The target is a bacterial antitoxin SocA-like Panacea domain-containing protein, possibly just one domain of it. Its site combines a helix near the C terminus with neighbouring helices and loops. All structures here were computed, and calculation rather than experiment decided whether a change strengthened, weakened or preserved binding.

Target: MLNERKVTQMAAYFLHKRGGRMSHLKLMKLLYLADRESLRLYGLSMSGDCMVSMPHGPVLSMTLNLMDGDVESLPGGWESFISAKENHELALKTELQADTLDELSKADTDVLETIWQQFGNLSRWQIRDYTHQHCPEWEDPHGSSKPIGFEKLFQALGRSSDEAKRLADHIGEQHHIDELFATL

Starting 93-residue minibinder: MKLTEKLVKYARKKLIHLILIFIKGYVSEKEFDRKIEYTKEFFEKAEKILKKEGASESLMKEFKELKRLFYDFVDFYEFQKKLRKKKKKRKKR

The two are predicted to dock like this:
């Protein structure tokens, strides 16, 4: 389940590091890579979003909808802190203070800083190319989109076949139970 | 496997993972507070389903034990949060 407040603060962290604004493509790749790294280290994504292969690389599905203004933001969520897309960029609406990032743990900020140090100085096209070349979970969708399965993702992250299946099965069980509860 | 058996097995996994996340400190206190609330909702909804679907006496007993353990953990967690707040106030003095 998407934690909108947390992905908003992840985005705000990167925007702040960039000087307050950034290409939407670059921001999305940094967010994807942060979730990917958290899954690698801890077996948990930071955002809780679904991952999708698109022609310009992998994305966080609901976060993309928030960036594009295609879904309604929660109070205190995305639109409270992140501007509408203008000239292919997103910006912080307000000055960011350290105590306002209360959705990010130390483990979370360590991941975000690791991703920033590795990719923060790259162009949006260099990061996109990196995801095409070094994220085996990404598949060229040939002009559309394709869900990234968690079993394939955990294998791409170096988990054994057995562990990748167990981790993916647990996520699948969680989704099944959530769906059941929604229909009751 | 029956839905009732699936729910009880999932409840066990959910409790174990919740405690692990706490011990390891992977998430913020704010996020963990929400995980606690979501887990309370899970136990309430799952119990209703178990009763509606006629879960066996032994399966219901196992589920109620898991629910008791979860709330014992919640009491422990809330106590630890109070101790942290007391330490912060004493350091500021």
């Amino acid at each position: 389940m998407l934690n909108e407040r947390k992905v908003t603060q992840m985005a705000a962290y990167f925007l702040h590091k960039r000087g307050g604004r950034m290409s939407h493509l670059k921001l999305m790749k940094l967010l994807y890579l942060a979730d990917r790294e958290s899954l690698r280290l801890y077996g948990l994504s930071m955002s809780g979003d679904c991952m999708v292969s698109m022609p310009h690389g992998p994305v966080l599905s609901m976060t993309l909808n928030l960036m594009d203004g295609d879904v309604e933001s929660l109070p205190g969520g995305w639109e409270s802190f992140i501007s509408a897309k203008e000239n292919h960029e997103l910006a912080l609406k307000t000055e960011l203070q350290a105590d306002t990032l209360d959705e990010l743990s130390k483990a979370d900020t360590d991941v975000l800083e690791t991703i920033w140090q590795q990719f923060g100085n790259l162009s949006r096209w260099q990061i996109r190319d990196y995801t095409h070349q070094h994220c085996p979970e990404w598949e060229d969708p040939h002009g559309s989109s394709k869900p990234i399965g968690f079993e394939k993702l955990f294998q791409a992250l170096g988990r054994s076949s057995d562990e990748a299946k167990r981790l993916a099965d647990h996520i699948g069980e969680q989704h099944h139970i959530d769906e059941l509860f929604a229909t009751l | 496997m029956k839905l009732t058996e699936k729910l009880v097995k999932y409840a066990r996994k959910k409790l174990i993972h919740l405690i692990l996340i706490f011990i390891k400190g992977y998430v913020s206190e704010k996020e963990f507070d929400r995980k606690i609330e979501y887990t309370k909702e899970f136990f309430e909804k799952a119990e209703k389903i178990l009763k509606k679907e006629g879960a066996s006496e032994s399966l219901m007993k196992e589920f109620k034990e898991l629910k008791r353990l979860f709330y014992d953990f919640v009491d422990f967690y809330e106590f630890q949060k109070k101790l942290r707040k007391k330490k912060k106030k004493r350091k500021k003095r």

The first variant was Y26Q/S28F, in the loop between the binder's first two helices. Y26 lay against target Y42 and L44, with a backbone hydrogen bond to S105, while S28 hydrogen-bonded to the backbone of target D102 and E103. The binder's predicted hold loosened sharply, and no reliable pose emerged. Phenylalanine cannot replace serine's hydroxyl, which may have contributed.

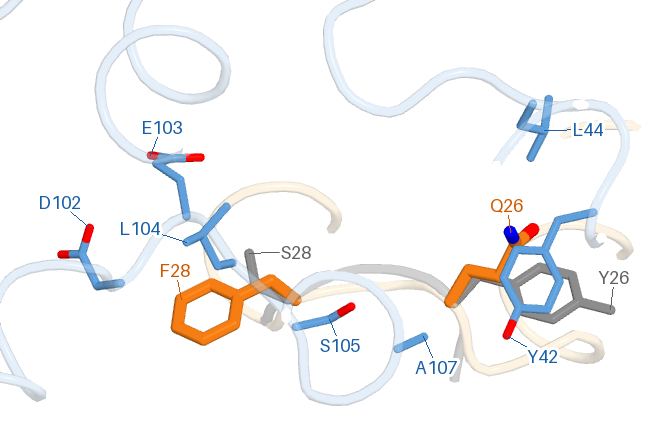
Y26Q/S28F near target Y42, L44 and D102–S105, with old side chains gray, new ones orange and target residues blue. Each close-up shows one of several predicted models, with close polar atoms joined by dashes; the text goes by what most predictions agree on, which may be fewer bonds.

G25T/S28R altered the same serine and a glycine that grazed target A107. Predicted affinity declined steeply, again without a trustworthy pose. Arginine may have been too bulky here, or the loop may have needed glycine's flexibility.

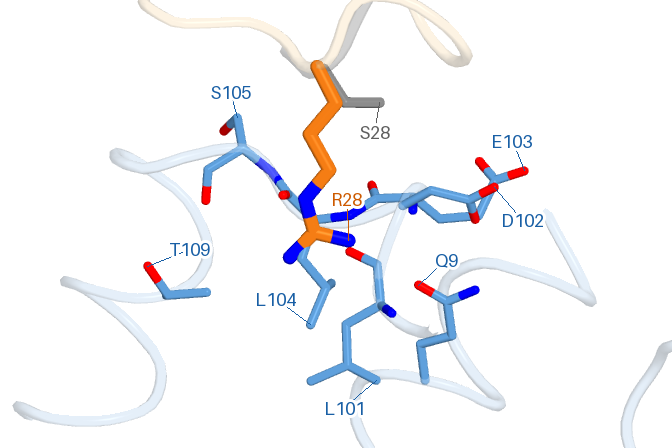
S28R laid onto the parent's pose, beside target L101–S105.

L7A/E31A trimmed a helix 1 leucine resting on target F181 and a helix 2 glutamate salt-bridged to target K6. The computed outcome was a large decline in binding. The binder could not be placed with confidence, perhaps because a hydrophobic contact and a charge pair went together.

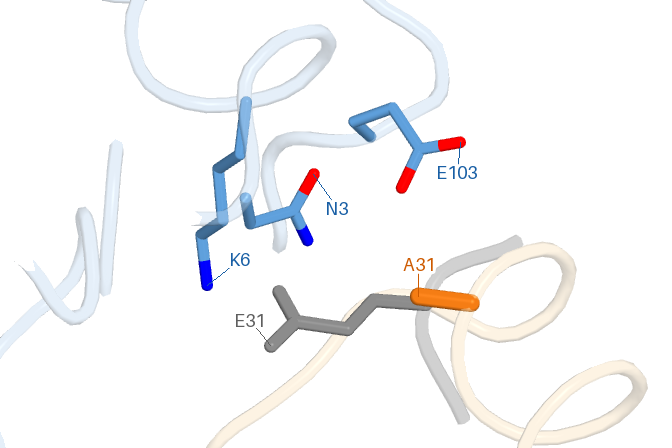
E31A with target N3, K6 and E103.

L3R/Y26Q combined the loop glutamine with replacement of a helix 1 leucine that touched target L180. Predicted affinity increased, and this became the parent. Q26 kept the Y42 contact and backbone bond to S105 but let go of L44, and R3 only brushed target L184. Binder Y10 moved onto L180, and K13 settled against E173 and I177. Helix 1 may have seated better, though neither substitution could be credited alone. Glutamine was evidently acceptable, pointing to S28F as the earlier difficulty.

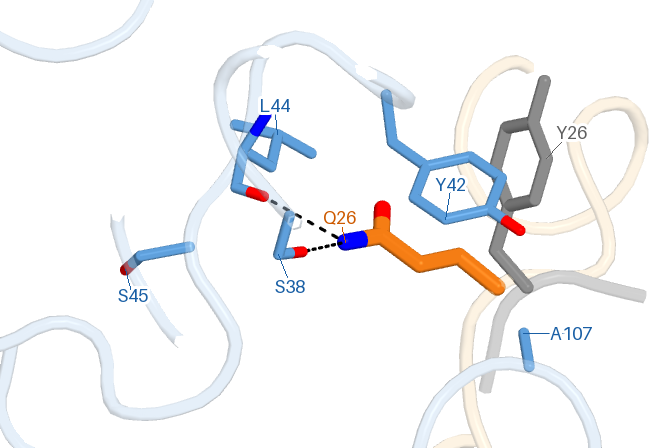
Y26Q with target Y42, L44 and A107.

V27I/E31N changed a loop valine lightly touching target K6 and S105, along with the glutamate paired with that lysine. The result was predicted to be a much poorer binder than the parent. Neither new residue held a steady contact, the pose shifted, and binder S28 lost its bond to the target backbone. Neutral asparagine probably could not stand in for the salt bridge.

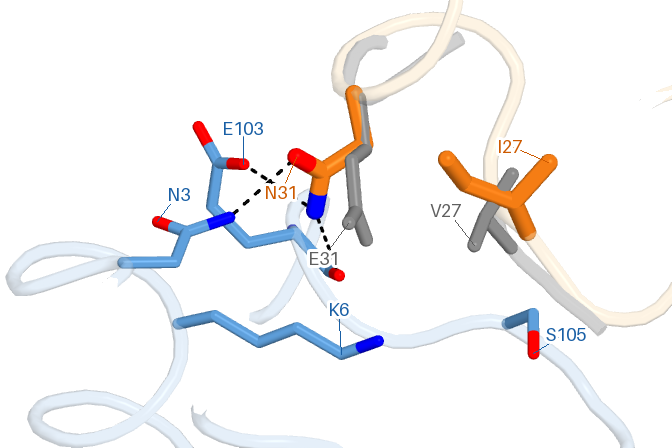
V27I/E31N near target N3, K6, E103 and S105.

R34H/K45R involved helix 2, where R34 formed a salt bridge with target E103, and K45 lay on F181 and L184 while bonding to the L184 backbone. The modelled complex seemed more loosely bound. H34 still hydrogen-bonded to E103, but R45 retained only F181. Lysine may have fitted the target's C terminus better than the broader arginine.

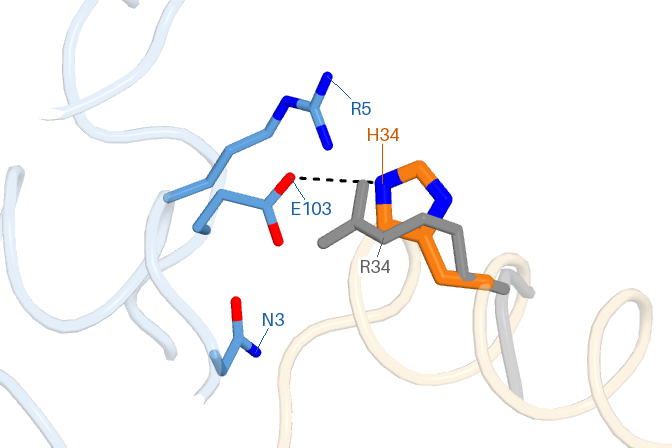
R34H with target N3, R5 and E103.

With V27S/S28M, replacing the lightly engaged valine and the serine bonded to target E103's backbone, the predicted hold loosened greatly. No dependable pose was found. As with the other large residues at binder position 28, loss of a compact hydrogen-bonding group was a plausible cause.

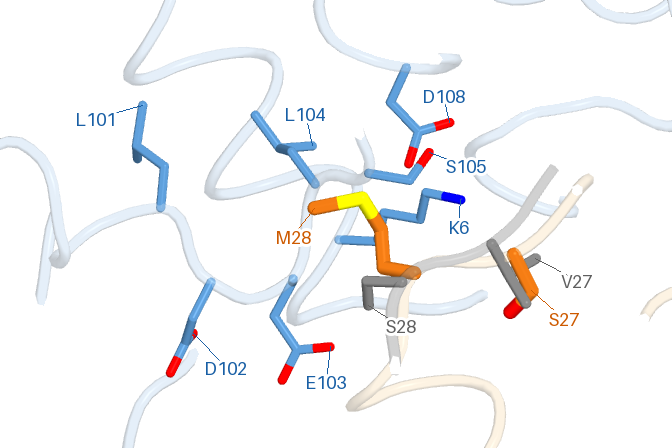
V27S/S28M laid onto the parent's pose, near target K6 and D102–S105.

H17N/Y38H changed a helix 1 histidine that contacted target L44 and Q174 and hydrogen-bonded to H170, plus a helix 2 tyrosine that bonded to D178 and leaned on F181. Computed affinity declined. N17 bonded to both H170 and Q174 but lost L44, while H38 lost D178 and scarcely reached F181. The shorter side chains apparently covered too little of the site.

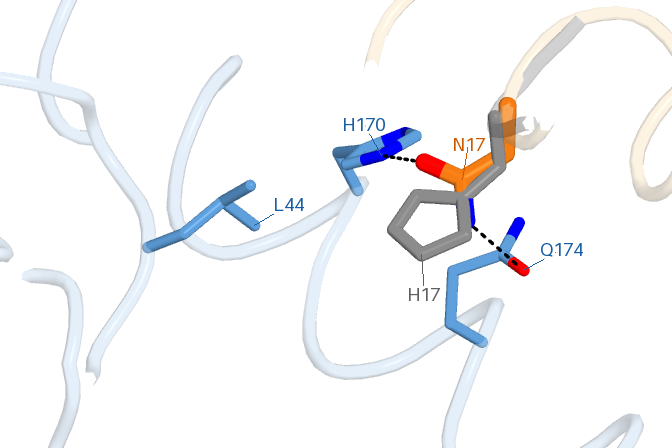
H17N with target L44, H170 and Q174.

H17L/Q26F replaced that histidine and the glutamine against target Y42. The predicted outcome was a decline in binding. F26 regained L44, but L17 made only glancing contact with H170. The restored aromatic packing may not have made up for the histidine's contacts.

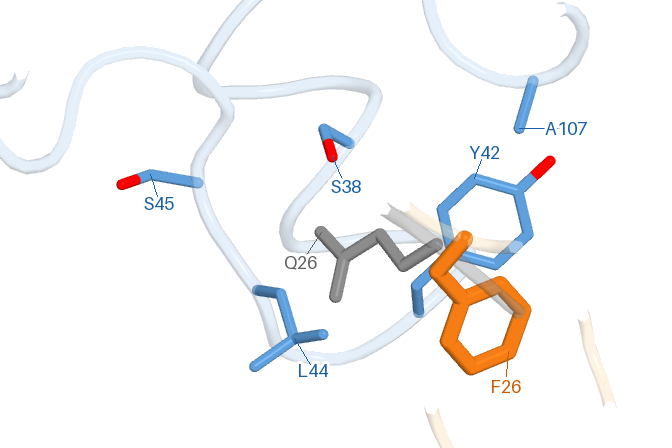
Q26F with target Y42, L44 and A107.

S28F/E41I swapped the loop serine and a helix 2 glutamate lying against target F181. Predicted affinity was roughly maintained, and the parent was kept. The binder adopted a different pose, with F28 against target E163, R166, L167 and H170, and I41 making no lasting contact. Phenylalanine had found another surface, so this was no evidence that it fitted the serine's place.

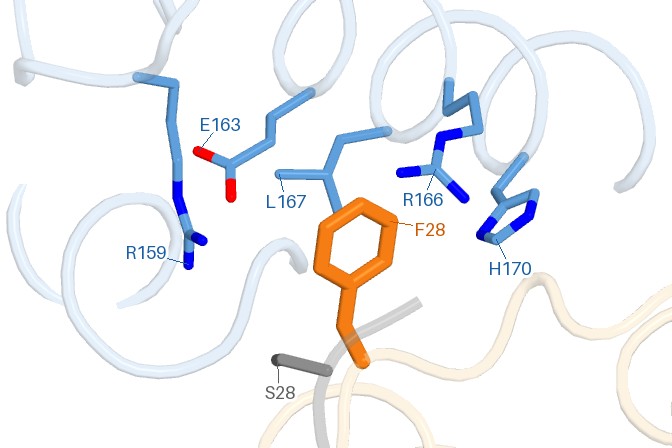
S28F near target E163, R166, L167 and H170, with the old binder laid onto the new pose.

L20E/I21L changed two helix 1 residues: L20 had no steady target contact, and I21 skimmed target L44. This was predicted to make a far poorer binder. E20 just reached target H170 and L21 still skimmed L44, while binder K13 and K14 lost I177, and K14 its bond to Q174. The small local changes did not explain so large a drop, though disturbed packing within the binder might.

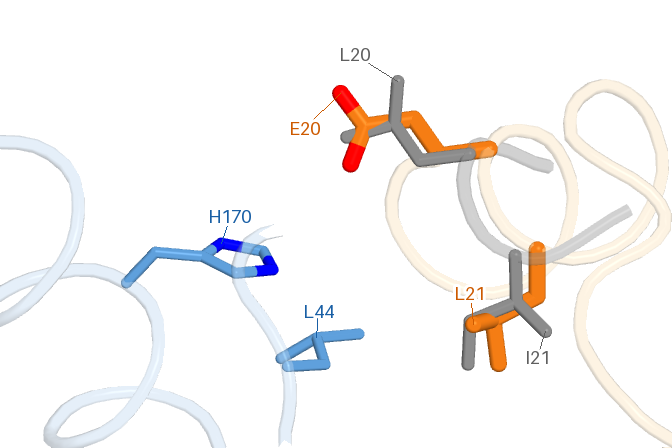
L20E/I21L with target L44 and H170.

R34I/E41K replaced the arginine paired with target E103 and the glutamate against F181. The modelled complex seemed much more loosely bound. The binder docked differently, with I34 on target Y42 and K41 along D102–S105. The new lysine may have been drawn toward that acidic loop.

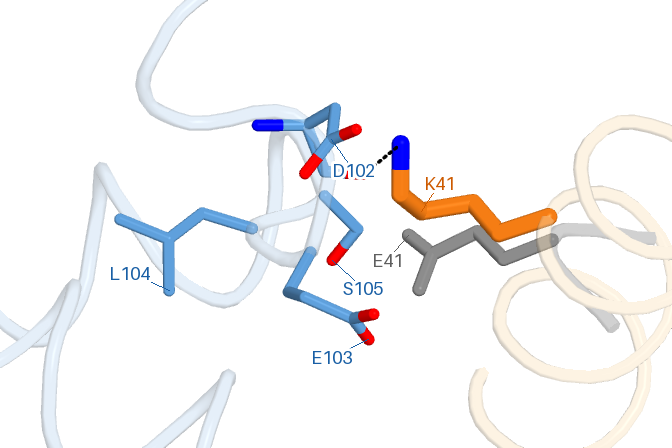
E41K beside target D102–S105, with the old binder laid onto the new pose.

R34E/F42V reversed that arginine's charge and shrank a helix 2 phenylalanine resting on target I177 and F181. The predicted hold tightened, giving a new parent. V42 kept only F181, and binder L7 now reached both F181 and L184, possibly because valine left more room. E34 sat near the like-charged target E103, so its contacts did not explain the gain. The R34 salt bridge was evidently dispensable in this combination.

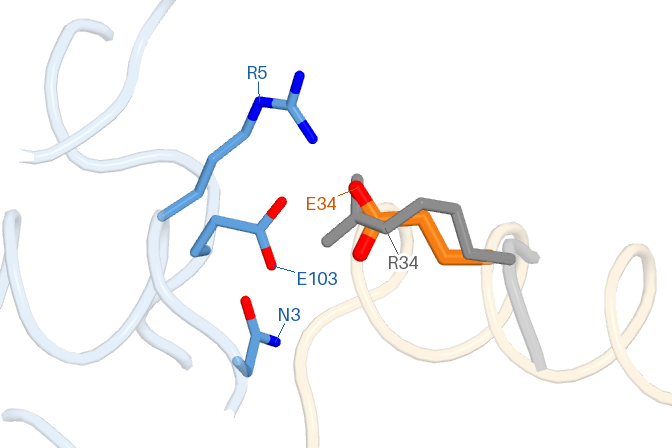
R34E with target N3, R5 and E103.

E31N/K87E altered the glutamate paired with target K6 and a helix 3 lysine with no steady target contact. Predicted affinity declined drastically, and no credible pose remained. Every variant lacking binder E31 had fared very badly, suggesting that its salt bridge mattered despite the nearby target acids E103 and D108.

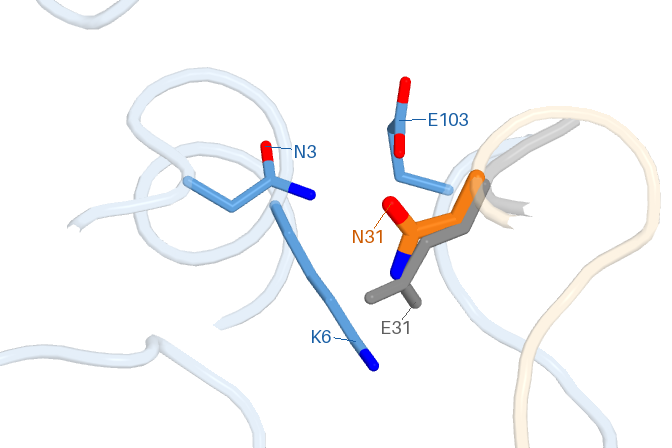
E31N laid onto the parent's pose, with target N3, K6 and E103.

K6E/H17L changed the binder's own K6, which had no steady target contact, and the histidine against target L44, H170 and Q174. The computed outcome was a large decline. L17 still touched H170 and Q174 but lost L44 and the hydrogen bond, and binder K45 lost its bond to L184. Besides the missing histidine, extra negative charge may have suited this acidic site poorly, although E6 made no steady contact.

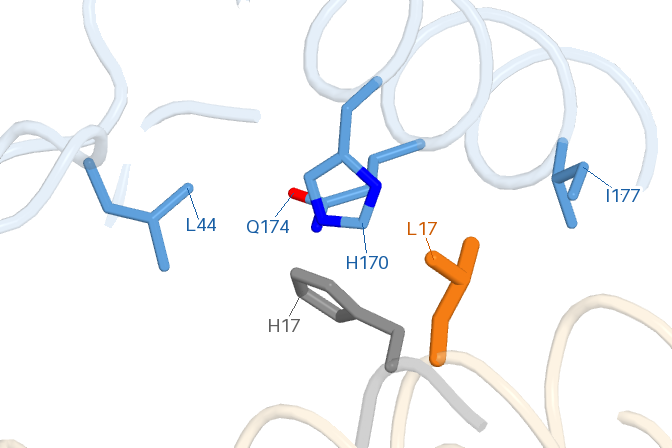
H17L with target L44, H170, Q174 and I177.

The best design overall carried L3R/Y26Q/R34E/F42V. It was predicted to bind far better than the start, with a confidently modelled interface.

Final sequence: MKRTEKLVKYARKKLIHLILIFIKGQVSEKEFDEKIEYTKEVFEKAEKILKKEGASESLMKEFKELKRLFYDFVDFYEFQKKLRKKKKKRKKR

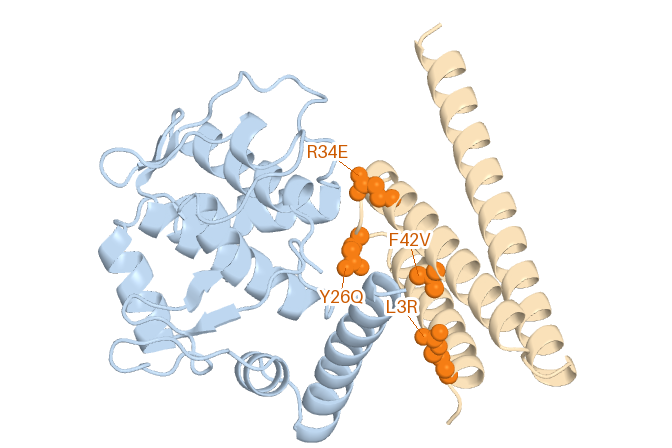
The final complex, with the target pale blue, the binder pale orange and side chains differing from the start as orange spheres.

The predictions favored covering target I177, L180, F181 and L184 with hydrophobic and aromatic side chains, here binder L7, Y10, V42, A46 and I49, and more bulk was not always better. Around that patch, they favored binder lysines at 13, 14 and 45 for target E173, Q174/D178 and the C-terminal backbone, tyrosine at 38 for D178, and histidine at 17 spanning L44, H170 and Q174. At the other end, they favored glutamine at 26 against target Y42, a small serine at 28 for the D102–E103 backbone, and glutamate at 31 for target K6.

Since substitutions came in pairs, these preferences remain inferences. The changes the predictions most consistently argued against were enlarging binder S28 in this pose, neutralizing E31 and replacing H17.